User: Which surface of ribonuclease P protein component 1, from the TACK group, does this nanobody cover?

Target: MSKQELLAVSEMIGLHTKIVESTNEEIITKNGIIIDETKSMFTLKTEAGDKKFPKENSKWEFDFKNEKIILDGNQIAKKPQDRWRIKI

Starting binder: QVQLVESGGGSVQAGGSLRLSCAASGSTFSFNLMGWYRQAPGKQRELVAAILRSGNTNYADFVKGRFTISRDNAKNTVYLQMNSLKPEDTAVYYCKALYYDYSDIDNIDRYWGQGTQVTVSS

Computed backbone of the complex, before any changes:
């Protein structure tokens, strides 16, 4: 299982992530520790407080197992318990 | 130097269609994000539509399915097909593009076109 595939099925609360692409340019570079996750949203603890961001239409960079791994938010827009079925 | 050049603006009666184009010159790279903004007299500039290199799109709520954004990555060109035009769509339409490398994401290059006038008569 690749690190990308492993990340996609892993618990993401507690991971640091950064938005590296988005159709909403205002959120590019937003980053923080994931403190909550729903099907469609991540809640990040940011320097400016807790912020919710849609998973979709953004690309998310994670620090995972000493690598930077980018996931497409459209592919991970599932409830946390259902992500083990994601095909990358 | 990178320049964005809009074309396709003009005057049309309500219900008509226009197709805007924005071609980039002076660039050998593909833009991360391209999009269209508009500014009507007395109003702030607002997003109309945006499209990523991958083809993912976003539209402002007022578009309501009337406009379609697309891009040709090989030509560094973005398009806006505008159908069912209303007098409220009268504005200057601006092309915007973002370029950056993920490893240097704090240094986003932002480019604007000079704008093209769209006028919709009742």

Model: It covers the target's V20 to S22 strand, T23 in a loop, E25 in a helix, and nearby I28, T29 and I70. Numbering runs sequentially along each chain, without an antibody scheme. None of these binders has been made or tested, so all structures and outcomes are computed. Each mutant is compared with the template, the best design so far.

User: The binder's L33, in CDR1, only grazes the target's S22, T23 and E25. If we introduce L33F, should we expect an improvement?

Model: No, expect no meaningful change, so the template stays. The ring rests against T23 and E25, but the binder's Y100 loses the target's I28, perhaps offsetting that gain.

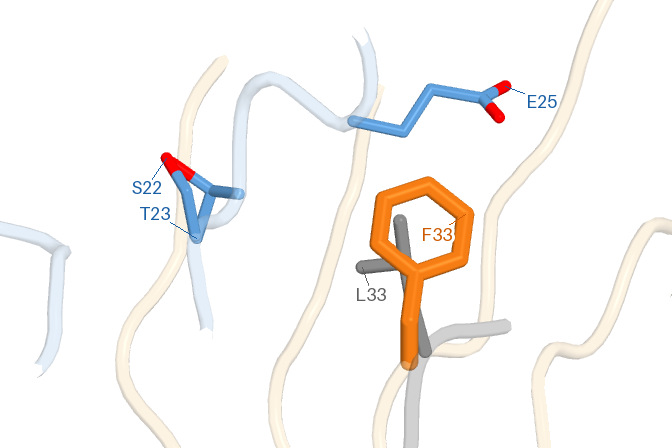
L33F beside target S22, T23 and E25, with the old side chain gray, the new one orange and target residues blue. Dashes in these pictures mark polar contacts in a single prediction; the text follows the consensus of the predictions, so the two can differ.

User: In the binder, CDR2's N58 touches target T23, while in CDR3, K96 forms a salt bridge with target E25 and I105 lies against V20, I28 and T29. Would N58P+K96M+I105V make it better?

Model: Probably not; it looks far worse, with no reliable pose. Methionine cannot pair with E25's charge, a plausible cost, though the other changes may contribute.

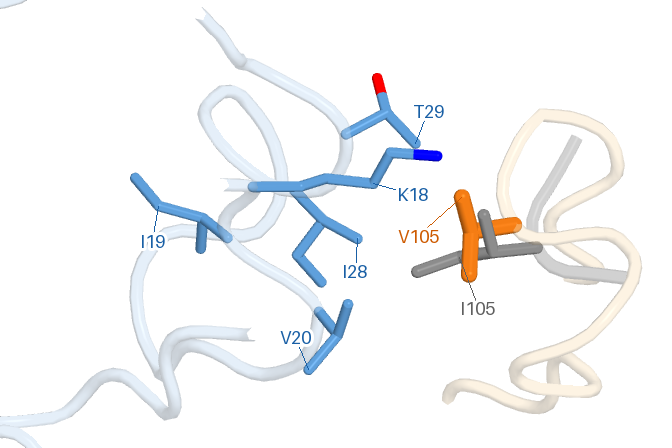
I105V near target V20, I28 and T29.

User: What would you anticipate from L33W+I105R, replacing the binder's light touch near target T23 and its contact with V20, I28 and T29?

Model: A predicted decline. The binder cannot be placed with confidence. Tryptophan may be too bulky, or arginine may suit that largely nonpolar patch poorly.

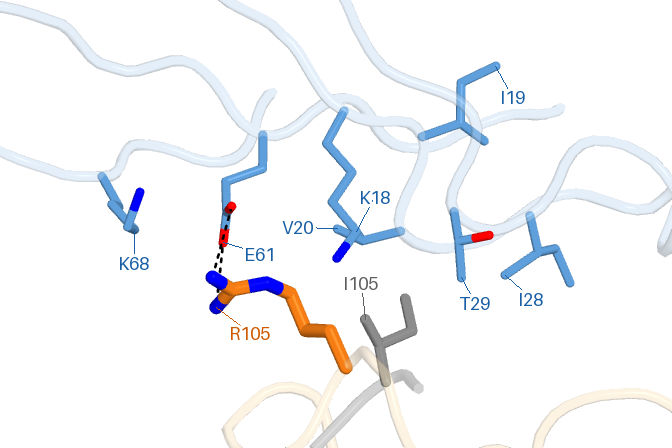
I105R near target V20, I28 and T29.

User: The binder's Y100, in CDR3, hydrogen bonds to the backbone of target V20 and touches I28. Does Y100H weaken the hold?

Model: Yes, the predicted hold is reduced, and the pose becomes uncertain. Histidine is shorter and probably cannot reach the backbone as tyrosine does.

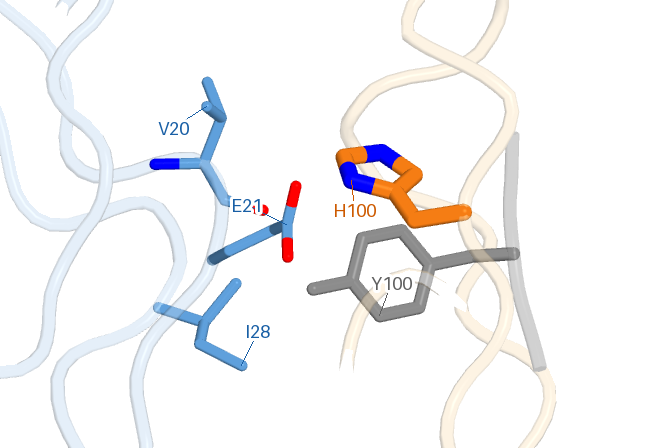
Y100H near target V20, E21 and I28.

User: The binder's Y102, also in CDR3, sits against target V20, E21 and I70 and hydrogen bonds to E21. Should we expect Y102R to help?

Model: No, expect about the same, so it is not kept. Arginine retains V20 and I70, presumably through its long carbon chain, but leaves E21. A new hydrogen bond from binder S54 to target K59 may compensate.

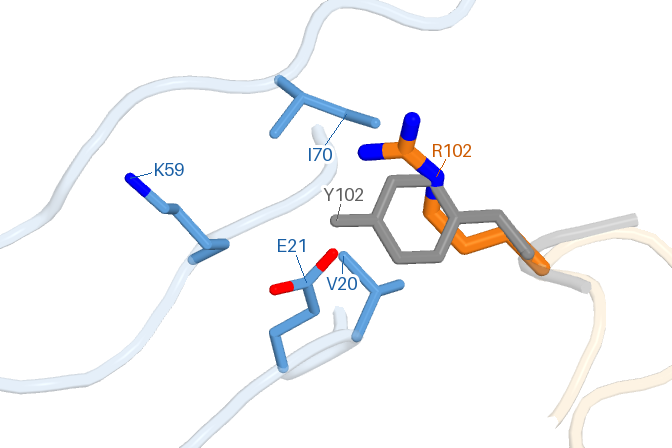
Y102R near target V20, E21, K59 and I70.

User: The binder's L52, in CDR2, touches target S22 and T23, while K96 and L98, in CDR3, meet E25. Would L52F+K96H+L98G make it better?

Model: Probably not; it looks much worse, and no dependable pose emerges. Removing both a charge partner and a side chain resting on E25 could explain that, though phenylalanine's part is unknown.

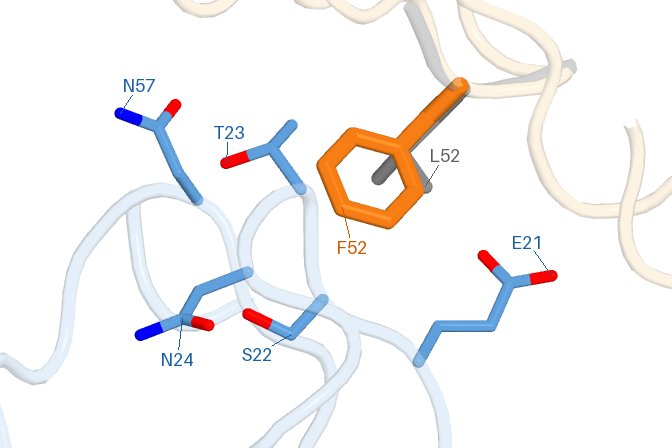
L52F near target S22 and T23, with the mutant laid onto the earlier design's pose.

User: The binder's I108, in CDR3, just brushes target I28. What do you anticipate from I108R?

Model: A predicted improvement, so this becomes the template. Arginine settles against I28, although the binder's framework Y37 loses its hydrogen bond to target E25. The longer reach may help; no new salt bridge appears to explain the gain.

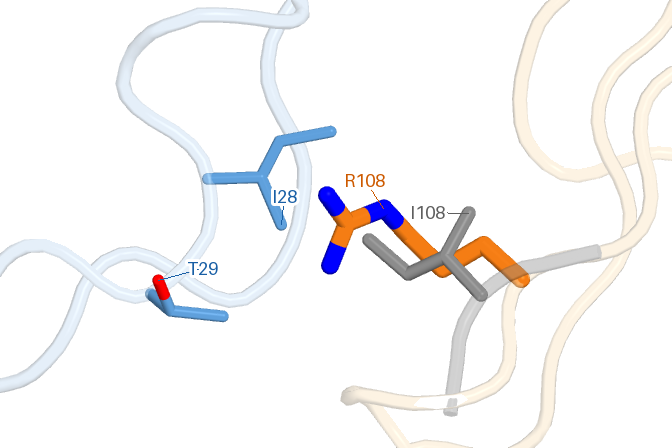
I108R near target I28 and T29.

User: The binder's N32, in CDR1, hydrogen bonds to target E21, and A50, in CDR2, touches T23. Does N32R+A50N loosen the hold?

Model: No, the modelled hold becomes firmer, and both changes join the template. R32 forms a salt bridge with E21, while the binder's R53 loses its own. N50 stays against T23 and hydrogen bonds to its backbone, and binder L33 closes onto T23 and E25. Either change could be responsible.

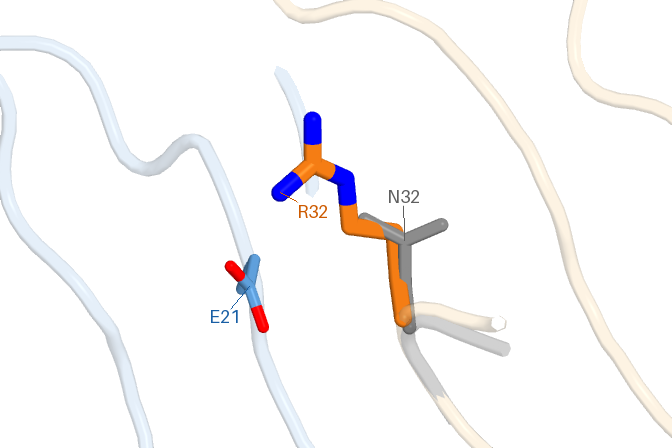
N32R beside target E21.

User: The binder's L52 now lies against target E21, S22 and T23. If we introduce L52E, should we expect an improvement?

Model: No, expect a decline. Glutamate keeps S22 and T23 and gains a salt bridge with target K59, but brings negative charge close to E21. Repulsion, and the cost of partly burying a charge, probably outweigh the new pairing.

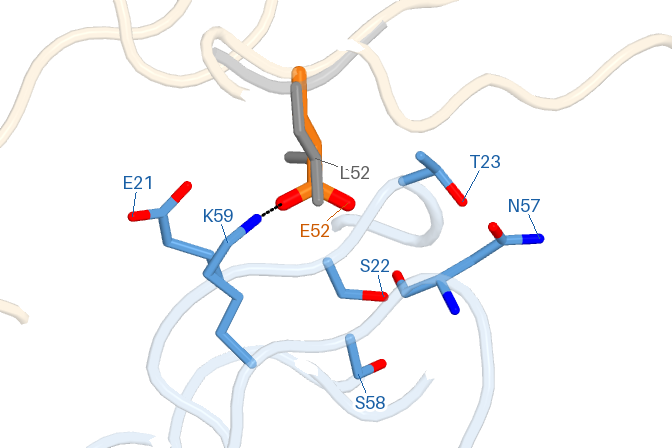
L52E near target E21, S22, T23 and K59.

User: Binder N50 bonds to target T23's backbone, I105 covers V20, I28 and T29, and CDR3's R110 pairs with E25. Would N50A+I105P+R110E be better?

Model: Probably not; it looks far worse, without a trustworthy pose. Alanine gives up the hydrogen bond, proline may distort CDR3, and glutamate could repel E25. Their shares cannot be separated.

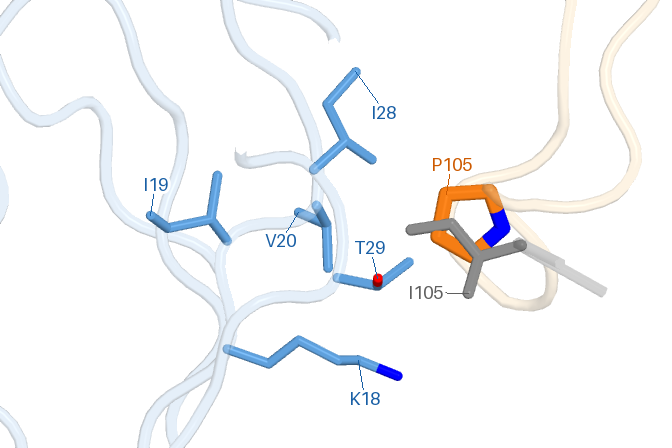
I105P near target V20, I28 and T29.

User: Binder L33 touches target T23 and E25, Y100 meets V20's backbone and I28, and I105 covers V20, I28 and T29. What do you anticipate from L33I+Y100H+I105L?

Model: A large predicted decline, with the pose unresolved. Y100H hurts by itself on the starting binder, making it a suspect, but swapping leucine and isoleucine also alters shape and may add to the loss.

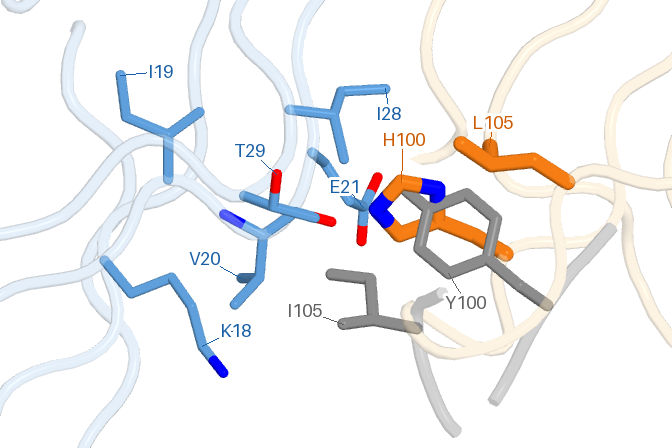
I105L and Y100H near target V20, E21, I28 and T29, with the mutant laid onto the earlier design's pose.

User: Binder R32 pairs with target E21, L33 touches T23 and E25, and Y102 meets V20, E21 and I70. Does R32T+L33Y+Y102H reduce the hold?

Model: Yes, the predicted hold drops sharply. T32 touches E21 without a salt bridge, and Y33 keeps T23 but loses E25. H102 preserves tyrosine's contacts, including the hydrogen bond to E21. Poorer engagement of the target's glutamates may matter, but no change is isolated.

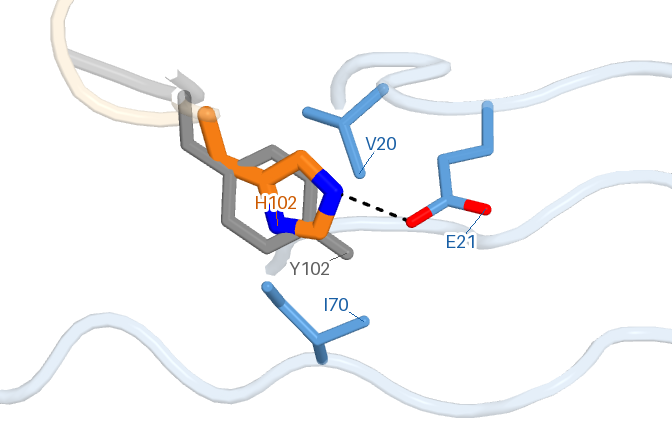
Y102H beside target V20, E21 and I70.

User: Binder R32 has its salt bridge to target E21, and N56, in CDR2, hydrogen bonds to target D72. Should we expect R32N+N56G to help?

Model: No, expect little difference; the template stands. N32 hydrogen bonds to E21, and G56 only skims target T23, N57 and N74. Binder L52 gains target N57, and binder R53 regains its salt bridge with E21, suggesting that a neighbor can stand in for R32.

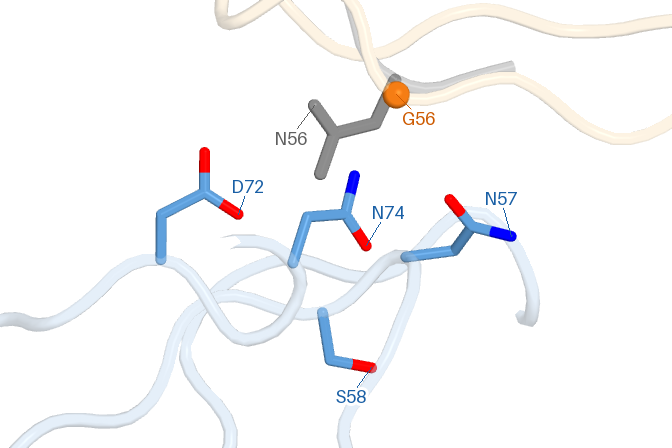
N56G near target N57, D72 and N74.

User: In the binder's CDR2, N56 bonds to target D72, T57 lightly touches target T23 and N57, and N58 rests on T23. Would N56S+T57S+N58R make it better?

Model: Probably, yes, and this mutant becomes the template. S56 lies against target N57 and hydrogen bonds to N74, while R58 stays on T23 and bonds to its backbone. S57 remains peripheral. The new bonds may together outweigh losing the bond to D72 and the contacts of binder L52 with E21 and Y100 with I28.

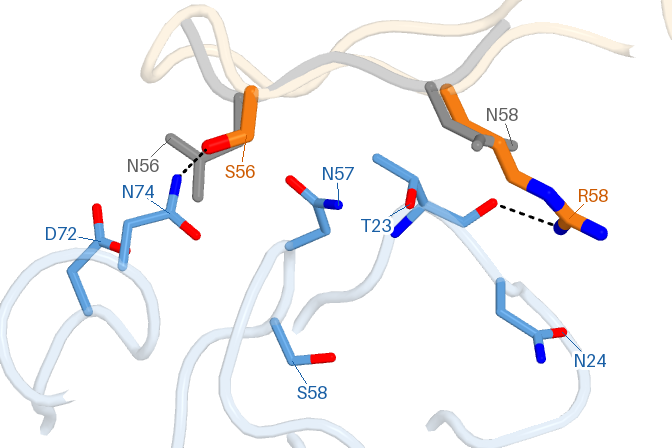
N56S and N58R near target T23, N57, D72 and N74.

User: Binder S56 now meets target N57 and N74, and Y100 bonds to V20's backbone. What do you anticipate from S56G+Y100R?

Model: A steep predicted decline, with no convincing pose. Both hydrogen-bonding side chains are replaced. Glycine at 56 is tolerated in an earlier mutant and Y100H is not, so I suspect the tyrosine's loss more, though the template differs.

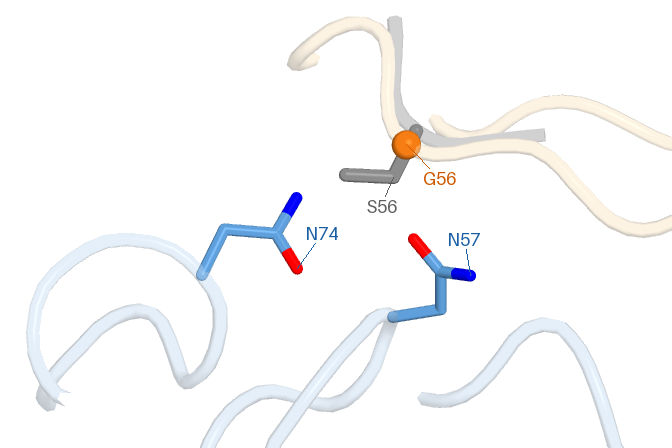
S56G near target N57 and N74.

User: Binder S56 bonds to target N74, R58 to T23's backbone, and Y102 to E21 while touching V20 and I70. Does S56N+R58Q+Y102R weaken the hold?

Model: Yes, the modelled hold is much weaker. N56 returns to target D72, and Q58 hydrogen bonds to T23, though no longer to its backbone. R102 keeps V20 and I70 but trades E21 for a salt bridge with target E61, and binder Y100 regains I28. Y102R alone is neutral on the starting binder, so the CDR2 changes may matter, but these contacts do not explain so large a drop.

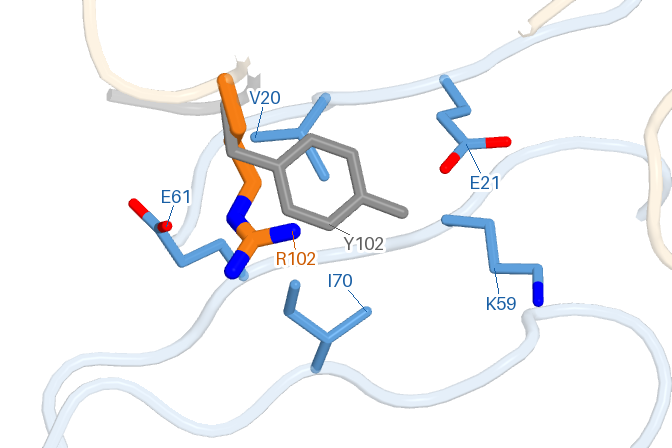
Y102R near target V20, E21, E61 and I70.

User: Which design is best overall?

Model: The one carrying N32R+A50N+N56S+T57S+N58R+I108R. It is predicted to be far better than the start, with a confidently modelled interface.

Final binder: QVQLVESGGGSVQAGGSLRLSCAASGSTFSFRLMGWYRQAPGKQRELVANILRSGSSRYADFVKGRFTISRDNAKNTVYLQMNSLKPEDTAVYYCKALYYDYSDIDNRDRYWGQGTQVTVSS

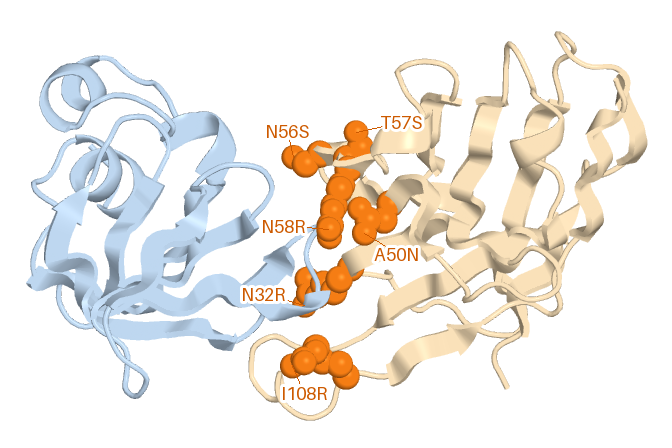
The whole final complex, with the target pale blue, the binder pale orange and side chains that differ from the start as orange spheres.

User: What does this target want from a binder?

Model: The predictions favor positive and hydrogen-bonding partners for its glutamates. Target E25 takes salt bridges from binder K96 and R110, a hydrogen bond from Y37, and packing from L33 and L98. Target E21 pairs with binder R32 and Y102, though both allow some substitution.

They also favor polar side chains that reach the target's backbone: binder Y100 at V20, and N50 and R58 at T23. A small serine at binder 56 fits by target N57 and N74. For packing, they favor binder L52 against S22 and T23, Y102 against V20 and I70, I105 against V20, I28 and T29, and a long arginine at 108 against I28.

In the binder, they argue against glutamate at 52 and histidine at 100. Replacing K96 or I105, or reversing R110's charge, also looks risky, although that evidence comes only from combined changes.